# An antibody Fv against a Brevibacillus WYL domain-containing protein

The target: MQRDLQRFFVRNQLVEIIYMDQNGQISKRMIRLLAITGDTVKAYCFTRKAKRHFVIDRILAAVPATQDQSSAAM

The starting Fv, numbered sequentially along each chain: VH: EVKLVESGGGLVQPGGSLKLSCAASGITLGKYFMSWVRQTPEKRLEWVAYIGLSGSDKYYPDTVKGRFTISRDNAKNSLYLQMSSLRSEDTAMYYCARIDPEGPSDSGSDVWGAGTTVTVSS VL: DIQMTQSPSSLSASLGGKVTITCKASQDVGNNLAWYQHKPGKGPRLLIQYVSDLAPDIPSRFTGSGSGRDYSFSISNLEPEDIAIYYCLQDDDLFTFGGGTQLEIK

The structures here are models, so every effect on binding is a prediction rather than a measurement.

## The heavy-chain loops and the light-chain flank

We begin with tyrosine in place of VH Phe33, which rests on the target's Thr40, and leucine in place of VH Pro104, which has no steady partner. (Residues without VH or VL are the target's.) Computed binding falls sharply. No reliable pose emerges, so we cannot tell which mutation matters, and the starting design remains the baseline.

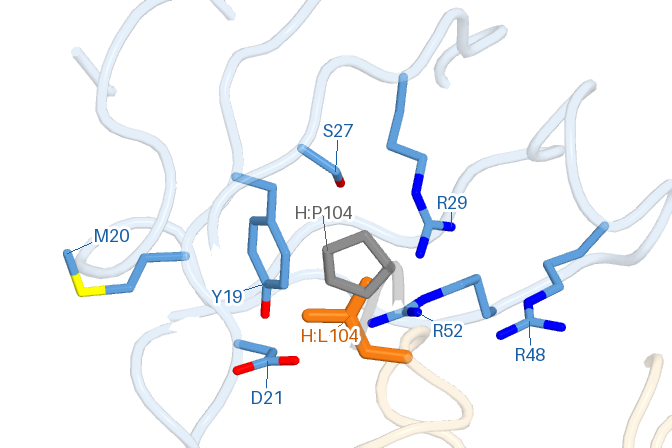
Leucine in place of VH Pro104, overlaid on the baseline pose near Tyr19 and Arg29, with the old side chain gray, the new orange and target residues blue. Here and below, any dashes link polar atoms that lie close in one sampled model; only those that persist from model to model count as bonds in the text.

Next comes phenylalanine in place of VH Gly103, which grazes Arg52, and leucine in place of VL Asp92. That aspartate packs and forms a salt bridge with Lys51, while its backbone hydrogen-bonds to Lys42. The variant is predicted to bind far more weakly, with no dependable pose. Losing the charge pair may contribute.

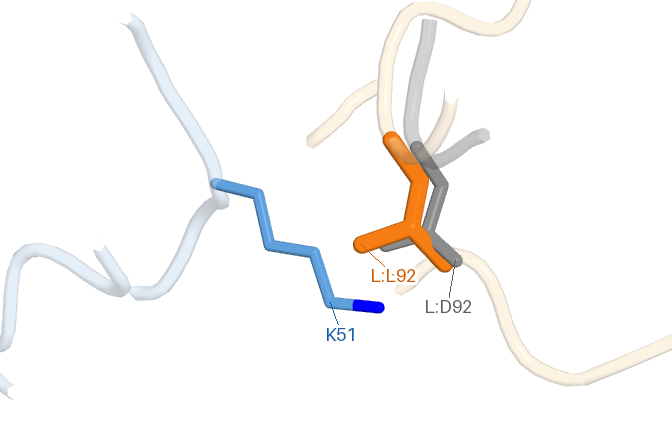
Leucine in place of VL Asp92, overlaid on the baseline pose beside Lys51.

Now we put arginine in place of VH Leu53 and glutamate in place of VH Ser54. Both original backbones bond to Asp39, and the leucine touches Val55. We also put phenylalanine in place of VL Tyr50, which lies against Arg48 and Ala50. Computed binding drops steeply. The placement is uncertain, though a new acid near Asp39 could be unwelcome.

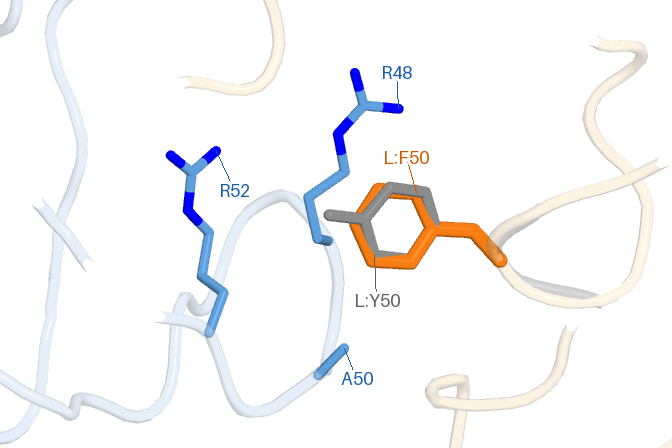
Phenylalanine in place of VL Tyr50, overlaid on the baseline pose by Arg48, Ala50 and Arg52.

This step has aspartate in place of VH Gly103, near Arg52, and serine in place of VL Asp92, the partner of Lys51. Predicted binding is much weaker, and the model finds no convincing arrangement. Serine is polar but uncharged, so it cannot preserve the salt bridge.

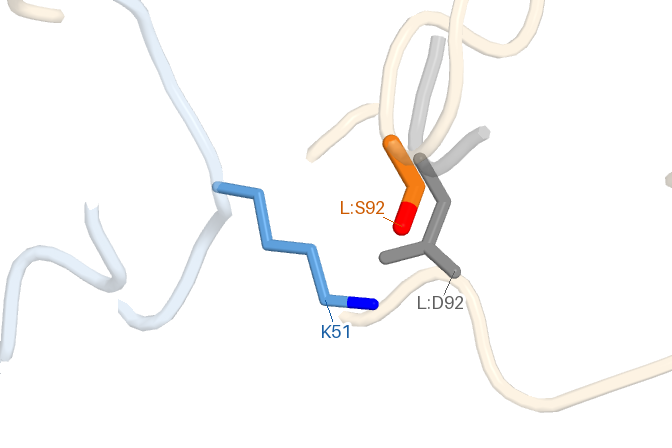
Serine in place of VL Asp92, overlaid on the baseline pose beside Lys51.

Take leucine in place of VH Lys31, whose backbone bonds to Arg58, and threonine in place of VH Ser56, which has no regular contact. Computed binding goes down a long way. No trustworthy pose results, and the old contacts offer no explanation.

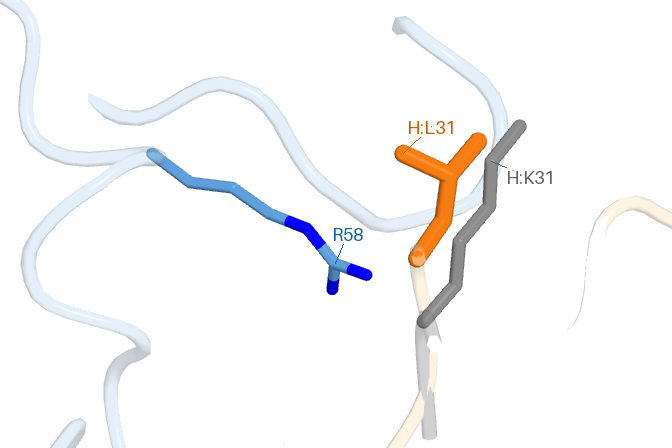
Leucine in place of VH Lys31, with Arg58.

Now consider alanine in place of the unengaged VH Pro104, and arginine in place of VL Tyr50, over Arg48 and Ala50. This pair is predicted to bind much more weakly and does not dock reliably. An arginine facing Arg48 plausibly brings repulsion.

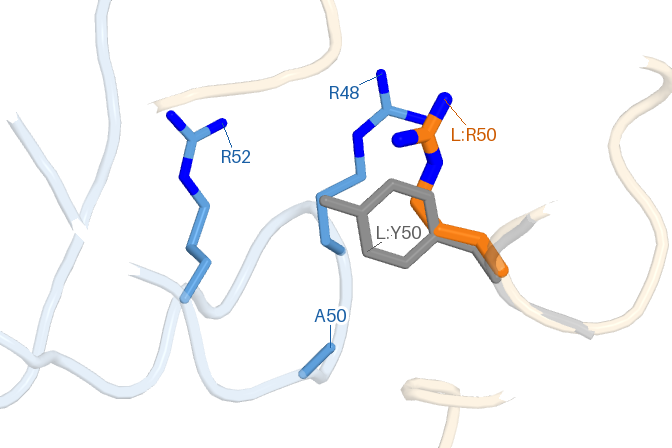
Arginine in place of VL Tyr50, overlaid on the baseline pose by Arg48, Ala50 and Arg52.

VH Glu102 meets Arg52 through packing, a salt bridge and a backbone hydrogen bond. We try aspartate in its place, with valine in place of VL Asp92, opposite Lys51. Computed binding goes down. VH Asp102 pairs with Arg52 and Arg58 and bonds to Tyr19, while VL Val92 still touches Lys51 but without the salt bridge. That loss may outweigh the gains.

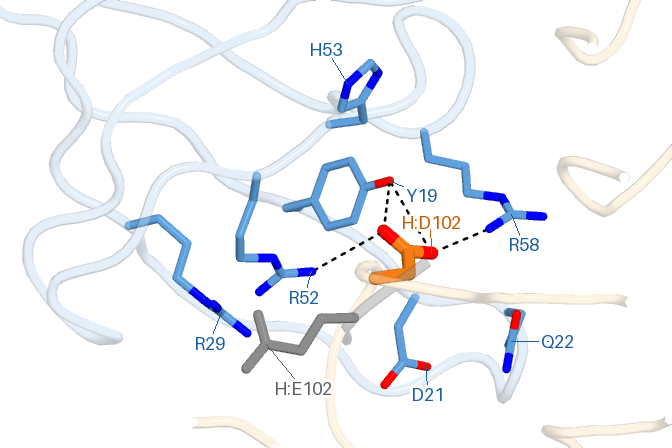
Aspartate in place of VH Glu102, among Tyr19, Arg52 and Arg58.

Here we have arginine in place of VH Lys31, backbone-bonded to Arg58, and phenylalanine in place of VH Tyr59, which brushes Thr37. With them comes serine in place of VH Asp106, which sits near the like-charged Asp21 and bonds to Arg48 through its backbone. The result is a large fall in computed binding. The pose is unresolved, and the cause unclear.

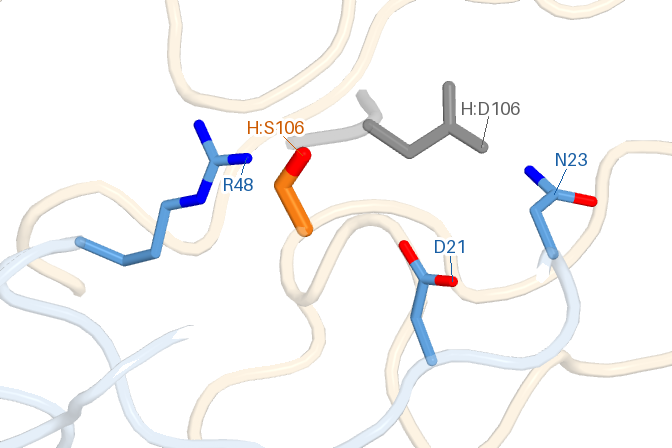
Serine in place of VH Asp106, overlaid on the baseline pose near Asp21, Asn23 and Arg48.

We move to glycine in place of VH Asp57, close to the acidic Asp39, and lysine in place of VH Pro104, which lacks a steady contact. Predicted binding weakens greatly, leaving no credible pose. Any relief of repulsion at Asp39 is apparently not enough.

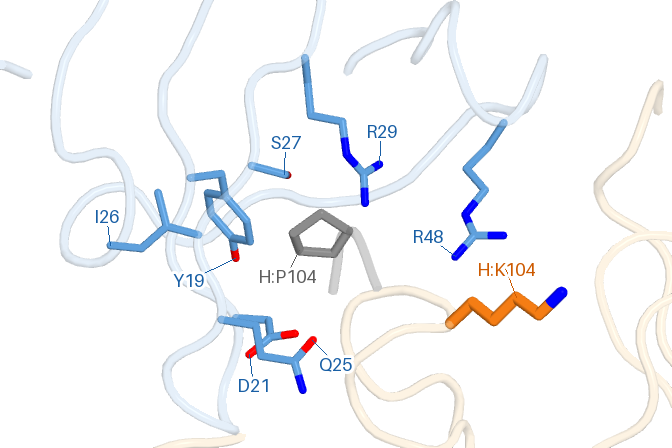
Lysine in place of VH Pro104, overlaid on the baseline pose near Tyr19, Asp21 and Arg29.

Then comes asparagine in place of VH Tyr32, which leans on Gln22, with arginine in place of VL Tyr50, against Arg48 and Ala50. Computed binding plunges. There is no firm pose, but removing both aromatic rings probably costs packing.

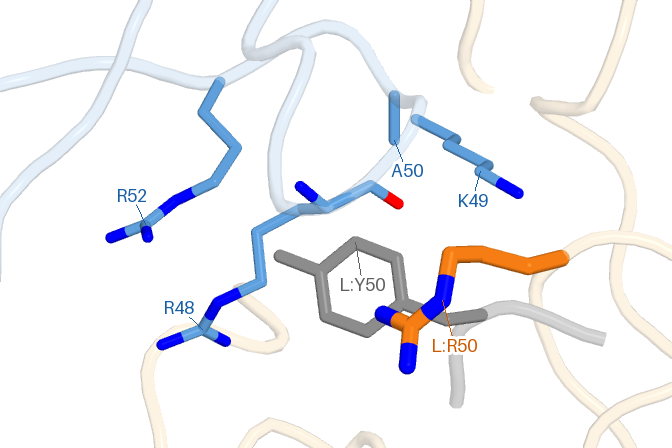
Arginine in place of VL Tyr50, with Arg48, Lys49, Ala50 and Arg52.

## CDR-H3 and its surroundings

We put glutamate in place of VH Asp100, which hydrogen-bonds to Gln22, and leucine in place of VH Pro101, which only skims Arg52. The design is predicted to bind more tightly and becomes the baseline.

VH Glu100 keeps Gln22 and adds a backbone bond to Arg52. VH Leu101 and VH Gly103 both bond backbone to backbone with His53, in a target strand. VH Tyr50 also bonds to His53, and VH Pro104 now meets Tyr19. Proline has no backbone NH to donate, so replacing it may let the loop pair with the strand, although the two mutations are not tested apart.

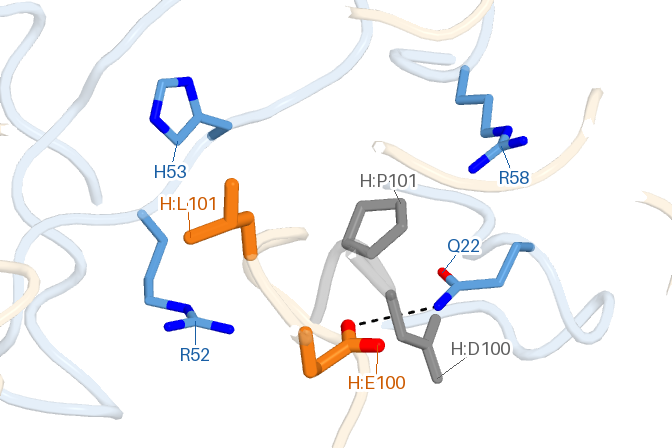
Glutamate in place of VH Asp100 and leucine in place of VH Pro101, with Gln22, Arg52 and His53.

The next step has proline in place of VH Leu101, the partner of His53, and methionine in place of VH Pro104, now packed on Tyr19 and Phe54 and backbone-bonded to Arg29. It adds glycine in place of VL Asn32, which touches Ala50 and Lys51 and bonds to the latter's backbone. Computed binding goes down heavily, with no secure pose. Proline could disrupt the strand pairing, but all three sites carry contacts.

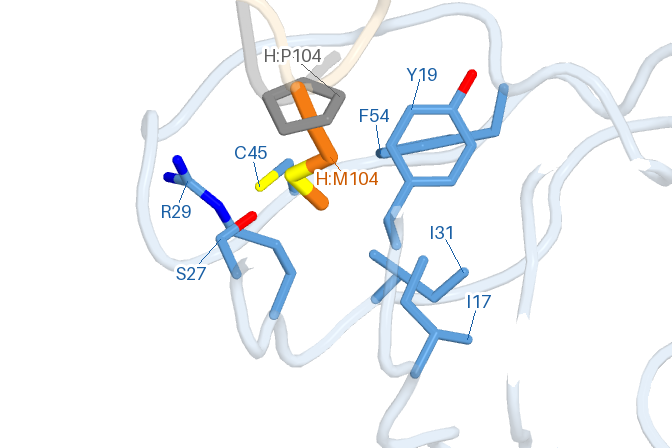
Methionine in place of VH Pro104, near Tyr19, Arg29 and Phe54.

VH Phe33 now lies against Thr40, His53 and Val55. We try tyrosine in its place, with valine in place of VL Leu94, which has no lasting contact. Much weaker binding is predicted, and no pose holds up. Both variants with this tyrosine fare badly, suggesting little room for its hydroxyl, though neither isolates it.

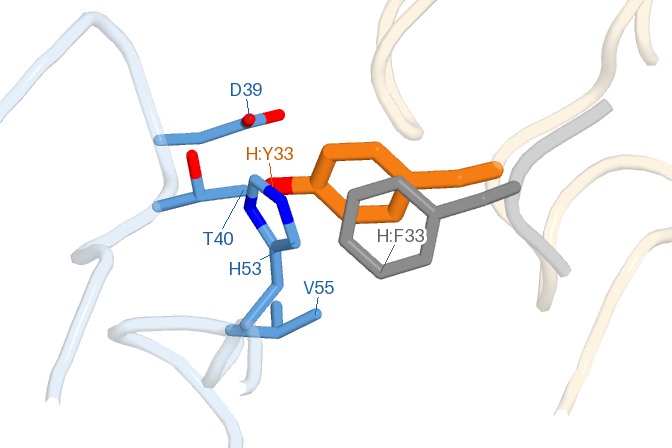
Tyrosine in place of VH Phe33, overlaid on the baseline pose by Thr40, His53 and Val55.

Now take tryptophan in place of VH Tyr32, on Gln22, and aspartate in place of VH Glu102, which engages Tyr19, Gln22, Arg52 and Arg58. Add leucine in place of VL Tyr50, which covers Arg48, Ala50 and Arg52 and hydrogen-bonds to the last. Computed binding drops substantially.

The tryptophan keeps Gln22, the aspartate pairs with Arg29 and Arg52, and the leucine holds only Arg48. VH Tyr50 and VH Leu101 lose their bonds to His53, so the loop has probably slipped.

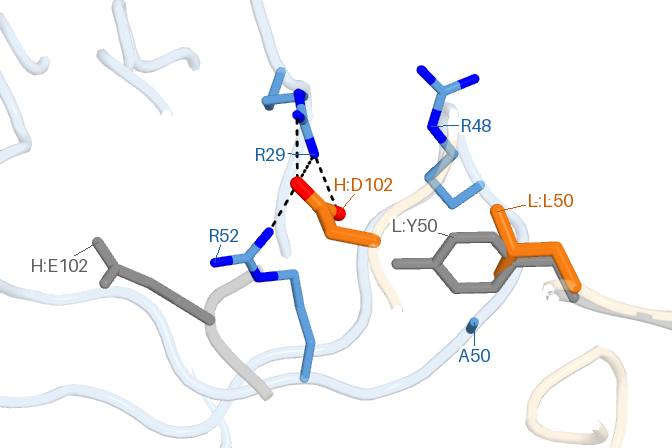
Aspartate in place of VH Glu102 and leucine in place of VL Tyr50, with the baseline overlaid on the new pose near Arg29, Arg48 and Arg52.

We follow with glycine in place of VH Ser105, lightly touching Asp21, Gln22, Asn23 and Arg48, and asparagine in place of VL Tyr50, across Arg48, Ala50 and Arg52. The variant is predicted to bind more weakly. The glycine remains peripheral. Asparagine keeps the Arg52 hydrogen bond but packs only on Arg48, and VH Glu100 loses its bond to Arg52. The tyrosine's broad face seems to matter as well as its polarity.

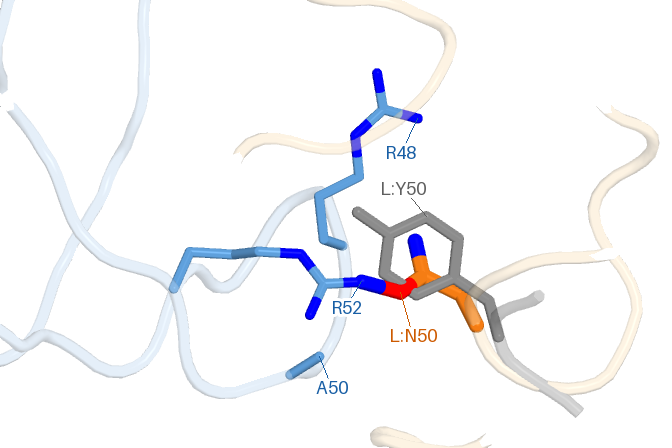
Asparagine in place of VL Tyr50, with Arg48, Ala50 and Arg52.

Next is lysine in place of VH Ser56, which grazes Gly38 and Asp39. With it come aspartate in place of VH Glu102, salt-bridged to Arg58, and glycine in place of VH Pro104, on Tyr19 and Phe54. Computed binding goes up, and all three carry forward into the baseline.

The lysine has no steady partner. The aspartate retains Tyr19 and Arg58, and the backbones of VH Gly103 and VH Gly104 both bond to Arg29. Glycine may let the loop turn more closely against the target. The aspartate also appears in two losing variants, so we cannot credit it alone.

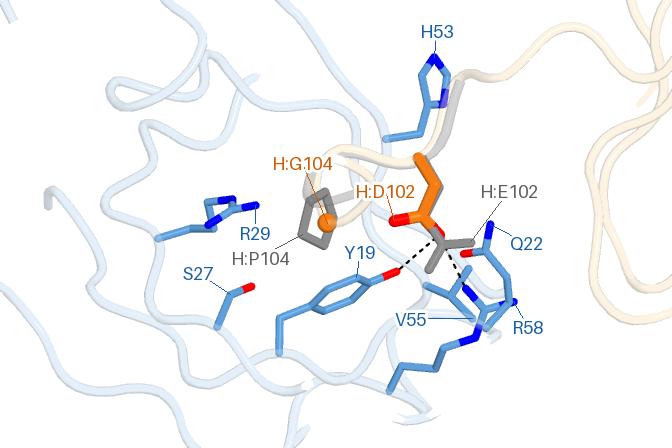
Aspartate in place of VH Glu102 and glycine in place of VH Pro104, with Tyr19, Arg29 and Arg58.

## CDR-H2 and the loop around Asp39

We put serine in place of VH Gly52, which has no consistent contact, and proline in place of VH Leu53, on Val55. Tighter binding is predicted, and this becomes the baseline.

The serine hydrogen-bonds to Asp39 and the proline keeps Val55. VH Ser54 and VH Lys56 settle against Asp39 and Gly38, respectively, although VH Lys31 releases Arg58. A hydroxyl suits the carboxylate, and proline may stiffen the loop in a useful shape.

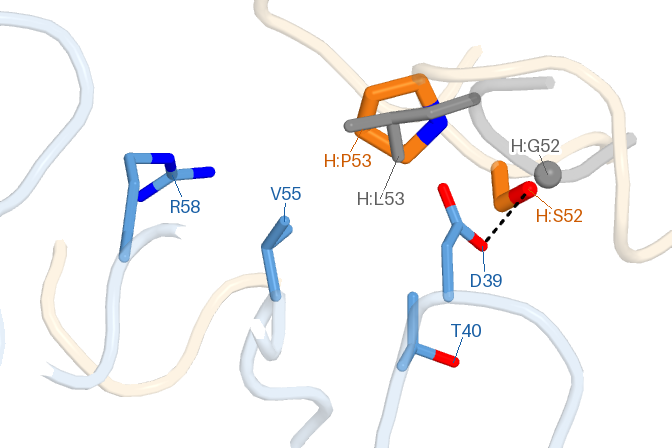
Serine in place of VH Gly52 and proline in place of VH Leu53, with Asp39, Thr40 and Val55.

VH Asp57, though near Asp39, now hydrogen-bonds to Thr37, Thr40 and the backbone of Gly38 and Asp39. We try tyrosine in its place, with arginine in place of VH Ser105, which bonds to Gln22 and Arg48. Computed binding goes down, so the baseline stands.

The arginine gains a salt bridge to Asp21. The tyrosine packs along the target loop but bonds only to the Thr37 backbone, and VH Tyr50, VH Ser52 and VH Pro53 lose their holds on His53, Asp39 and Val55. The ring likely disturbs a close polar network.

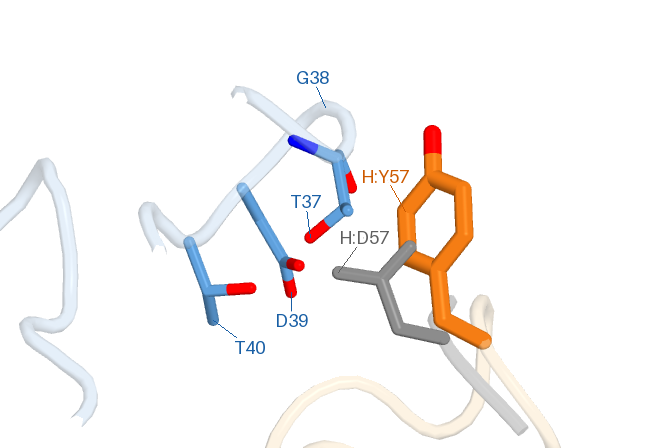
Tyrosine in place of VH Asp57, with Thr37, Gly38, Asp39 and Thr40.

## The whole interface

The best design carries VH Ser52, Pro53, Lys56, Glu100, Leu101, Asp102 and Gly104, with VL unchanged. It is predicted to bind far more tightly than the start, in a confidently modeled pose.

Its sequence: VH: EVKLVESGGGLVQPGGSLKLSCAASGITLGKYFMSWVRQTPEKRLEWVAYISPSGKDKYYPDTVKGRFTISRDNAKNSLYLQMSSLRSEDTAMYYCARIELDGGSDSGSDVWGAGTTVTVSS VL: DIQMTQSPSSLSASLGGKVTITCKASQDVGNNLAWYQHKPGKGPRLLIQYVSDLAPDIPSRFTGSGSGRDYSFSISNLEPEDIAIYYCLQDDDLFTFGGGTQLEIK

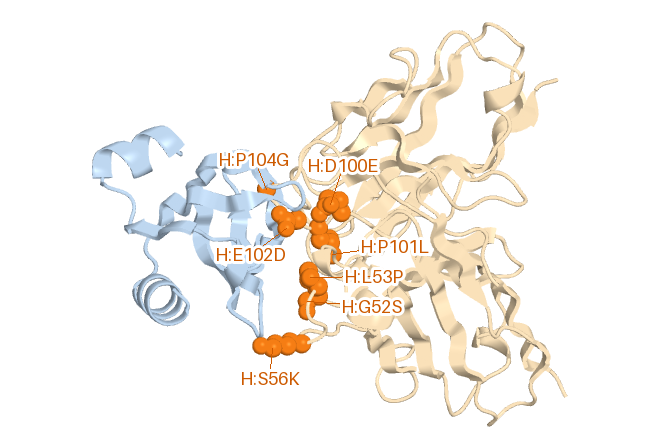
The final complex, with the target pale blue, the binder pale orange and the changed side chains as orange spheres.

So what does this target want? Because the mutations come in groups, our preferences for single positions are inferences.

At the center, the predictions favor a CDR-H3 whose backbone can reach His53 and Arg29, with leucine rather than proline at VH 101 and glycines at VH 103 and 104. They favor acids at VH 100 and 102, facing Gln22 and Arg58, and the rings of VH Phe33 and VH Tyr50 against His53.

Around Asp39, they favor small polar side chains at VH 52, 54 and 57, with VH Pro53 on Val55. Along the basic stretch from Arg48 to Arg52, they favor VL Tyr50 for packing, VL Asn31 and VL Asn32 for bonds to the target backbone, and VL Asp91 and VL Asp92 for salt bridges to Arg52 and Lys51.

The models discourage replacing VL Tyr50, removing the charge at VL 92, adding a hydroxyl at VH 33, or putting bulky side chains at VH 57, 103 or 104.